The surface that this nanobody covers on its target, a bacterial DUF6434 domain-containing protein, is made mostly of loops, with some helix alongside. Tyrosine, isoleucine and leucine side chains lie there among threonines and negatively charged aspartates.

Target sequence: MEKFDWHKNPIDDYTIITDSYKTTQNVRRYFKSKFGESFKFDRTFMDWMKNATGLTMADAAQEWIRRQASK

Starting nanobody: QVQLVETGGGLVQAGGSLRLSCVASGGISSIRSVGWFRQAPGKERDFVAGIRWDGGNAYYQDSVKGRFTISRDNAKNTVYLQMNSLKPEDTAVYYCKAAARGSGLKSDYGTVWGRGTLVTVSS

Folding the sequences together gives this model.
Amino acid sequence: MEKFDWHKNPIDDYTIITDSYKTTQNVRRYFKSKFGESFKFDRTFMDWMKNATGLTMADAAQEWIRRQASK
Amino acid sequence: QVQLVETGGGLVQAGGSLRLSCVASGGISSIRSVGWFRQAPGKERDFVAGIRWDGGNAYYQDSVKGRFTISRDNAKNTVYLQMNSLKPEDTAVYYCKAAARGSGLKSDYGTVWGRGTLVTVSS
């Protein structure tokens, strides 16, 4: 199977996070489309993403919301 | 509401094969991707394989590549996990997970997990 290209391939809610995941500008655009241009990764969420293999990008967006609610 | 039921688990000797089924019912037109995960006793749940509904792209954890194949049959609303060359390390409860649009109260996105099916691989 061809690997998902985290720099170029379209990212949507159903994109499966793969073991080749990298925090790219393409990924940042996805989160900005969900949460606005003020979205910024923090270190703990960035680390969580690297261990989220198999979940979808929308799962990750929901995790971000959960983390913000706990602050 | 989408519901998922896993079947096909059981006891098999090392080197053997099993095929797991994840049968979907309810709002099945809303499903957009399905993944298989597994959890051994005392361990965290690990990704095994996933498939997108719209084009059928499949993704695999490295430890199962070449041995496991994920596929789907839209006519039966079923996602399969064909598991070949099974090892004792593959022993776990296997869960399917669907990502679906519009299944939540306020969200365009929802997830559903099945209840799991046990796979035991004896040496």

All structures and binding outcomes described here come from computation, and none has been measured. Residues are numbered sequentially along each chain, without an antibody numbering scheme. Each variant is compared with the parent sequence, meaning the best design up to that point, and its substitutions are kept only if it comes out ahead.

In the starting model, the binder's framework residues Phe37 and Phe47 cover the target loop from Thr53 to Leu55. Binder Arg32, Arg52 and Tyr109 gather around target Tyr14, while salt bridges join binder Arg52 to target Asp12 and binder Lys97 to target Asp59.

A100G, in CDR3, comes out far behind in the prediction. Binder Ala100 only grazes target Tyr14, yet with glycine there the nanobody cannot be placed reliably. So light a contact hardly explains the loss, and the added flexibility of glycine may unsettle the loop.

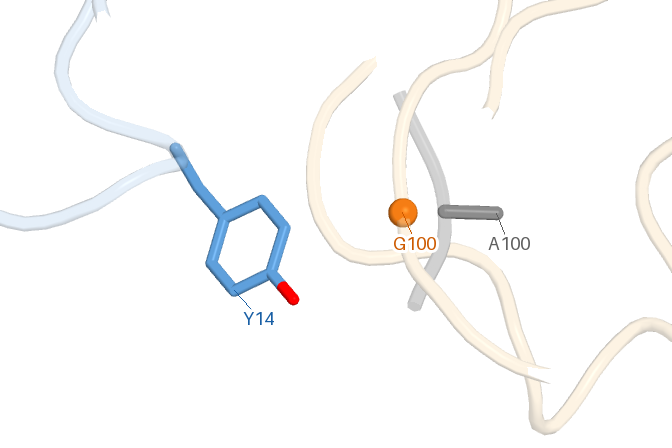
A100G beside target Tyr14, with the old side chain in gray, the new one in orange and target residues in blue. Only one of the repeated predictions is pictured each time, with dashes for its possible hydrogen bonds; the discussion ignores those that don't recur across predictions.

R52A, in CDR2, is predicted to diminish binding greatly. The arginine pairs with target Asp12 and lies against target Tyr14, whereas the alanine variant has no dependable binding geometry. A methyl group offers neither the charge nor the reach, which probably accounts for the result.

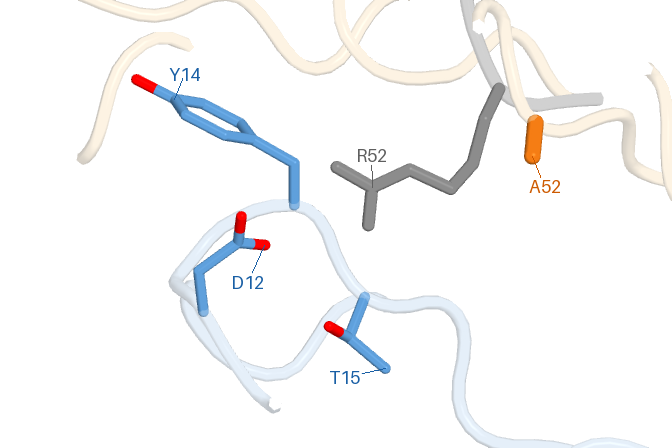
R52A with target Asp12, Tyr14 and Thr15.

With S107H, in CDR3, predicted binding is weaker. Neither serine nor histidine keeps a steady contact with the target, so the effect appears indirect. Nearby, binder Tyr109 loses its packing against target Tyr14 and its hydrogen bonds to target Thr56 and Asp59. A new hydrogen bond from binder Thr111 to that aspartate apparently does not compensate.

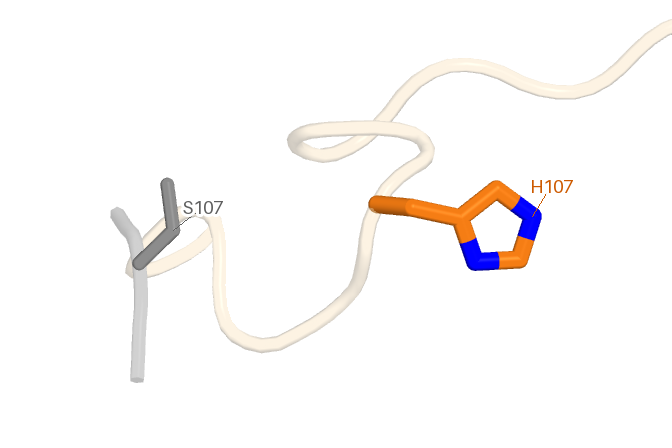
S107H, with the old binder laid onto the new pose and no target residue close enough to draw.

Y109V, also in CDR3, falls behind the parent sequence in the prediction. The tyrosine rests against target Tyr14, Ala58, Asp59 and Gln62 and hydrogen bonds to Thr56 and Asp59. Valine touches target Asp13, Tyr14 and Ala58 but makes no hydrogen bonds, suggesting that a short nonpolar group serves this partly polar site less well.

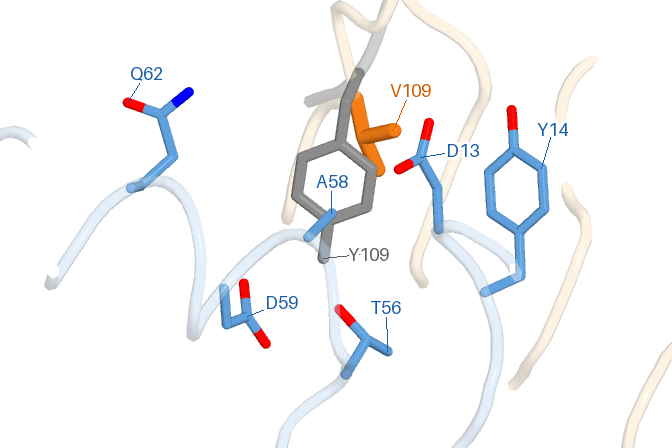
Y109V among target Asp13, Tyr14, Thr56, Ala58, Asp59 and Gln62.

Predicted binding is much weaker for the CDR3 substitution L105R. Binder Leu105 has no lasting contact with the target, but the arginine variant yields no trustworthy model of the complex. The contacts do not explain this result.

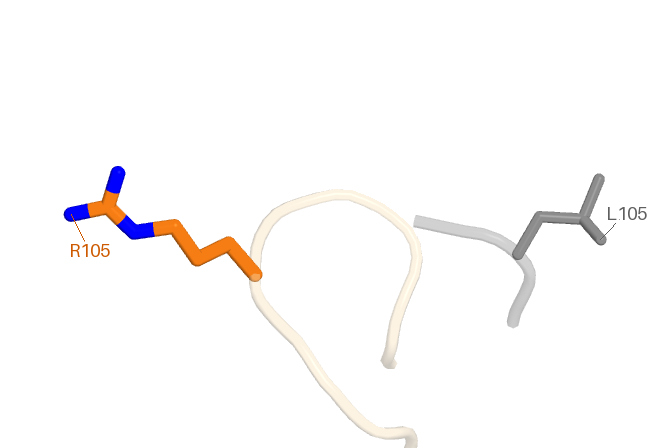
L105R laid onto the earlier design's pose, with no target residue near enough to show.

R32S, in CDR1, comes out far behind in the prediction. Binder Arg32 lies against target Tyr14, and with serine the nanobody's placement becomes uncertain. Arginine can present a long chain and a flat, charged end to an aromatic ring, and serine is probably too short to replace it.

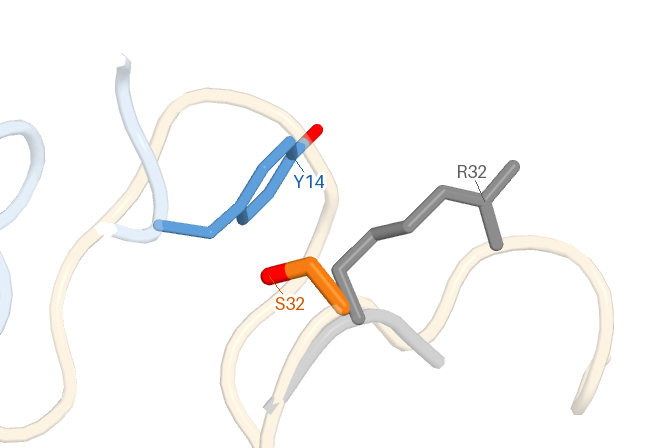
R32S laid onto the earlier design's pose, beside target Tyr14.

The CDR2 substitution Y59L is predicted to diminish binding sharply. Binder Tyr59 covers target Ile16 and Thr18, while no reliable arrangement emerges with leucine. Hydrophobicity alone seems insufficient, and the ring's length or flat face may be what matters.

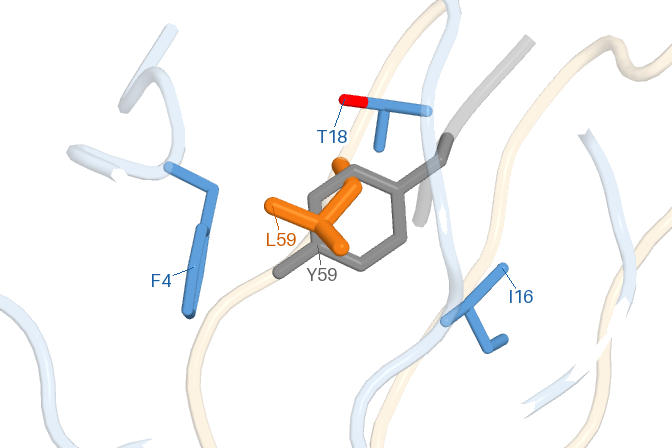
Y59L with target Phe4, Ile16 and Thr18.

G110Y, in CDR3, comes out ahead in the prediction and enters the parent sequence. Neither residue contacts the target steadily, so the interface offers no direct explanation. Replacing glycine may restrict the backbone next to binder Tyr109.

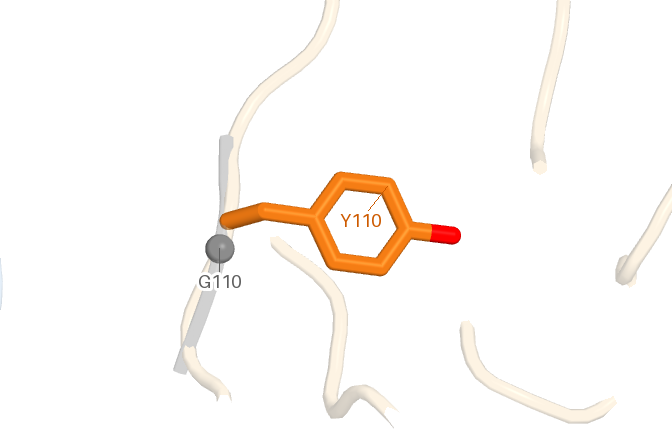
G110Y, with no target residue close enough to draw.

On this new parent sequence, Y109W makes predicted binding much weaker. Tryptophan still meets target Tyr14, Ala58 and Gln62, but gives up the packing against target Asp59 and the hydrogen bonds to Thr56 and Asp59. Elsewhere, binder Phe37 gains contact with target Leu55, and binder Thr111 hydrogen bonds to target Asp59. The larger ring probably cannot reproduce the polar fit of tyrosine.

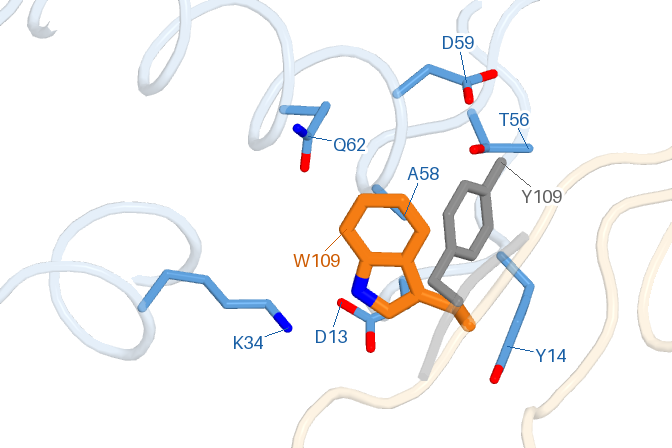
Y109W among target Asp13, Tyr14, Lys34, Thr56, Ala58, Asp59 and Gln62.

S33V, in CDR1, is predicted to boost binding and is carried forward with G110Y. Serine only brushes target Tyr14, Ile16 and Thr56, whereas valine settles against Tyr14 and Ile16, plausibly because its branched hydrocarbon suits their nonpolar faces. Polar contacts appear as well. Binder Arg52 adds a hydrogen bond to the backbone of target Tyr14, and binder Arg101 forms a salt bridge with target Asp13 and a hydrogen bond to Tyr14.

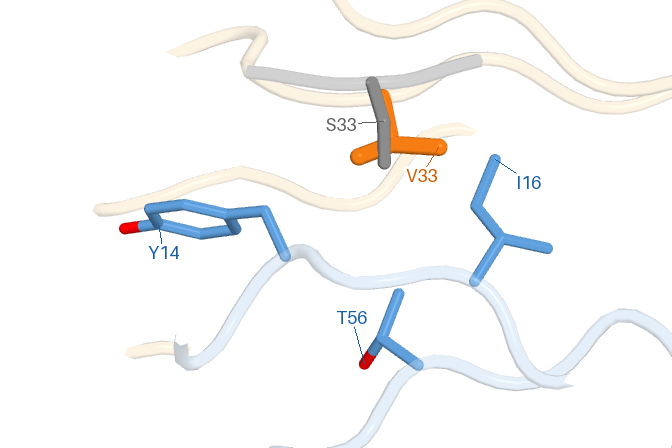
S33V with target Tyr14, Ile16 and Thr56.

R52F+Y59D, both in CDR2, comes out far behind the updated parent sequence in the prediction. Binder Arg52 had engaged target Asp12 and Tyr14, and binder Tyr59 had covered target Ile16 and Thr18, but the variant has no well-defined position. Removing a positive charge and adding a negative one probably suits this acidic surface poorly, although the effects of the substitutions cannot be separated.

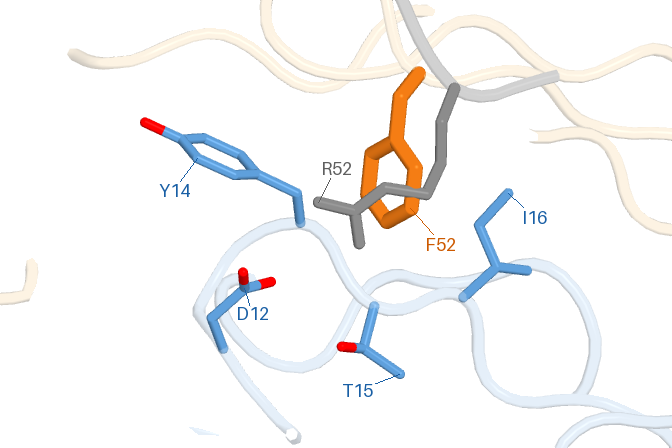
R52F with target Asp12, Tyr14, Thr15 and Ile16.

With G50R, in CDR2, predicted binding is far weaker. Binder Gly50 just reaches target Ile16, and with arginine the complex is no longer modelled with confidence. There may be too little room here for a long, charged side chain.

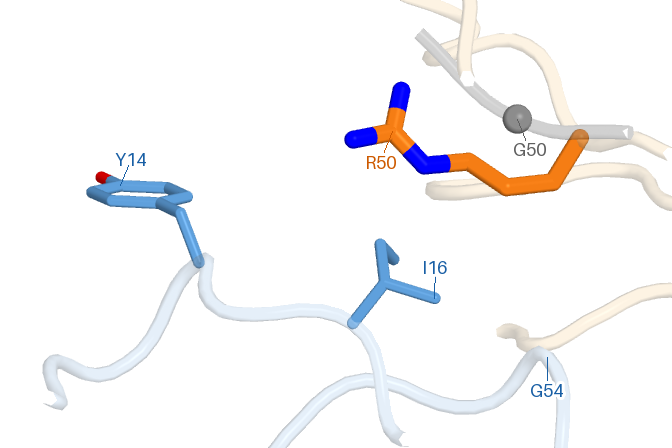
G50R with target Tyr14, Ile16 and Gly54.

T111I, in CDR3, is predicted to diminish binding greatly. Threonine and isoleucine alike only skim target Asp59, but binder Arg101 loses its salt bridge to target Asp13 and its hydrogen bond to target Tyr14. The bulkier residue may shift the loop that presents this arginine.

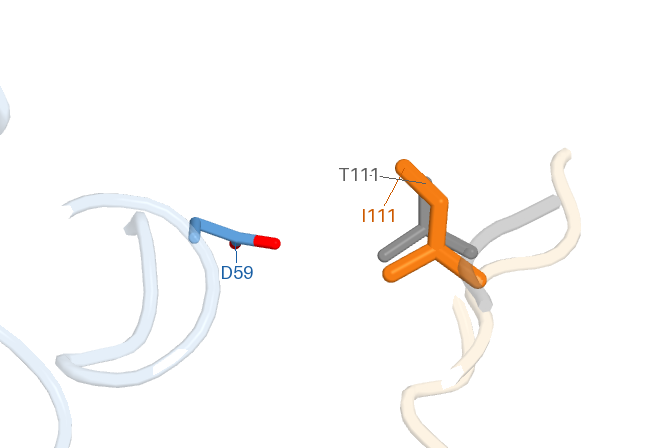
T111I beside target Asp59.

R52K trails the parent sequence by a wide margin in the prediction. Lysine lies against target Ile16 and retains none of the arginine's interactions with target Asp12 and Tyr14. Binder Arg101 also releases target Asp13 and Tyr14, and a backbone hydrogen bond from binder Asp62 to target Asp19 disappears. Positive charge alone appears inadequate, pointing to a need for arginine's planar, hydrogen-bonding guanidinium group.

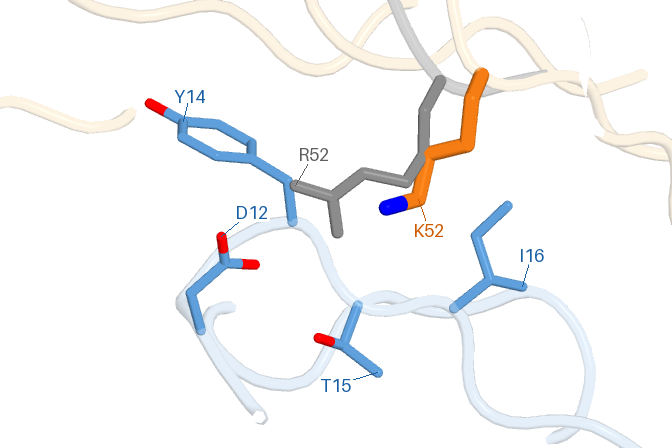
R52K with target Asp12, Tyr14, Thr15 and Ile16.

For Y109Q, predicted binding is much weaker. Glutamine preserves the hydrogen bonds to target Thr56 and Asp59 and still touches Tyr14 and Ala58. Packing against target Asp59 and Gln62 is lost, however, as are the links from binder Arg101 to target Asp13 and Tyr14. Taken with valine and tryptophan, this suggests that the site favors tyrosine's combination of ring shape and hydrogen bonding.

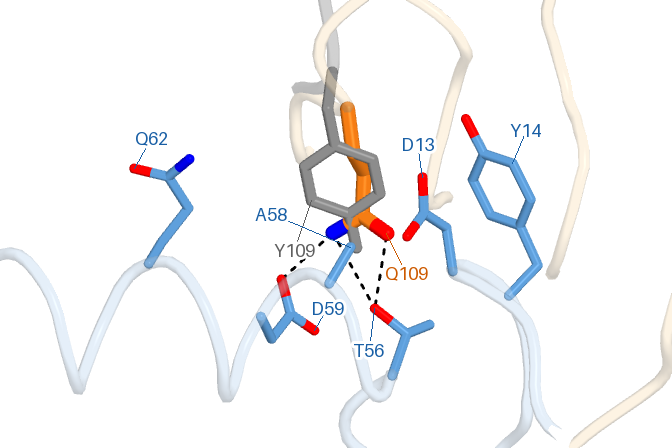
Y109Q among target Asp13, Tyr14, Thr56, Ala58, Asp59 and Gln62.

K97R+T111V, both in CDR3, gives stronger predicted binding and is kept. Arginine maintains the salt bridge that lysine made to target Asp59, and valine, like threonine, only grazes that residue. Binder Phe37 regains its packing against target Leu55, a contact that comes and goes among the models. Valine is closer to threonine in size than isoleucine is and may be easier to accommodate, but neither substitution can be credited alone.

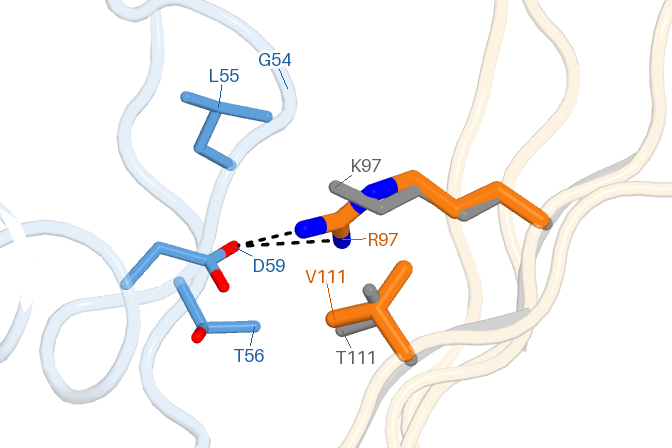
K97R+T111V with target Gly54, Leu55, Thr56 and Asp59.

The best design overall carries S33V+K97R+G110Y+T111V. It comes out far ahead of the starting nanobody in the prediction, and its interface is modelled with confidence.

Final sequence: QVQLVETGGGLVQAGGSLRLSCVASGGISSIRVVGWFRQAPGKERDFVAGIRWDGGNAYYQDSVKGRFTISRDNAKNTVYLQMNSLKPEDTAVYYCRAAARGSGLKSDYYVVWGRGTLVTVSS

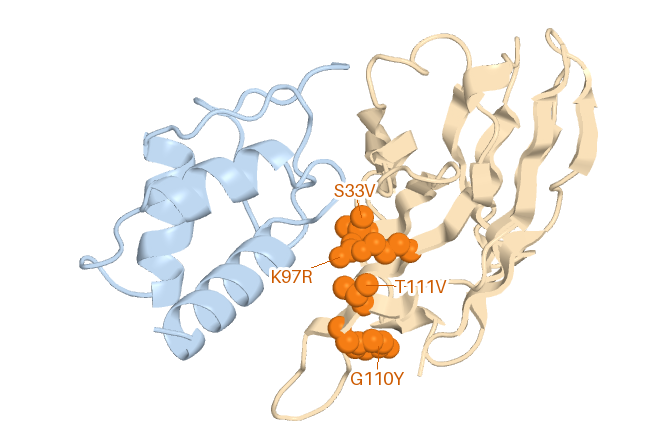
The whole final complex, with the target in pale blue, the binder in pale orange and the side chains that differ from the start as orange spheres.

The predictions favor a binder that encloses target Tyr14 and Ile16 and meets the surrounding aspartates with positive charge. On the binder, Arg32 and Val33 supply packing around that tyrosine, Tyr59 covers the isoleucine, and Phe37 and Phe47 lie over the neighboring loop. Binder arginines 52, 97 and 101 pair with target Asp12, Asp59 and Asp13, respectively, and lysine is no substitute at 52. Binder position 109 does best with tyrosine, which both packs and hydrogen bonds. Beside it, the predictions favor Tyr110 and, in company with Arg97, Val111, although these make little or no contact.

They weigh against shortening binder Arg32, replacing Arg52, Tyr59 or Tyr109 with the residues tried, and placing arginine at 50 or isoleucine at 111. They also disfavor glycine at 100, arginine at 105 and histidine at 107, so CDR3 positions with little target contact should not be assumed free to vary.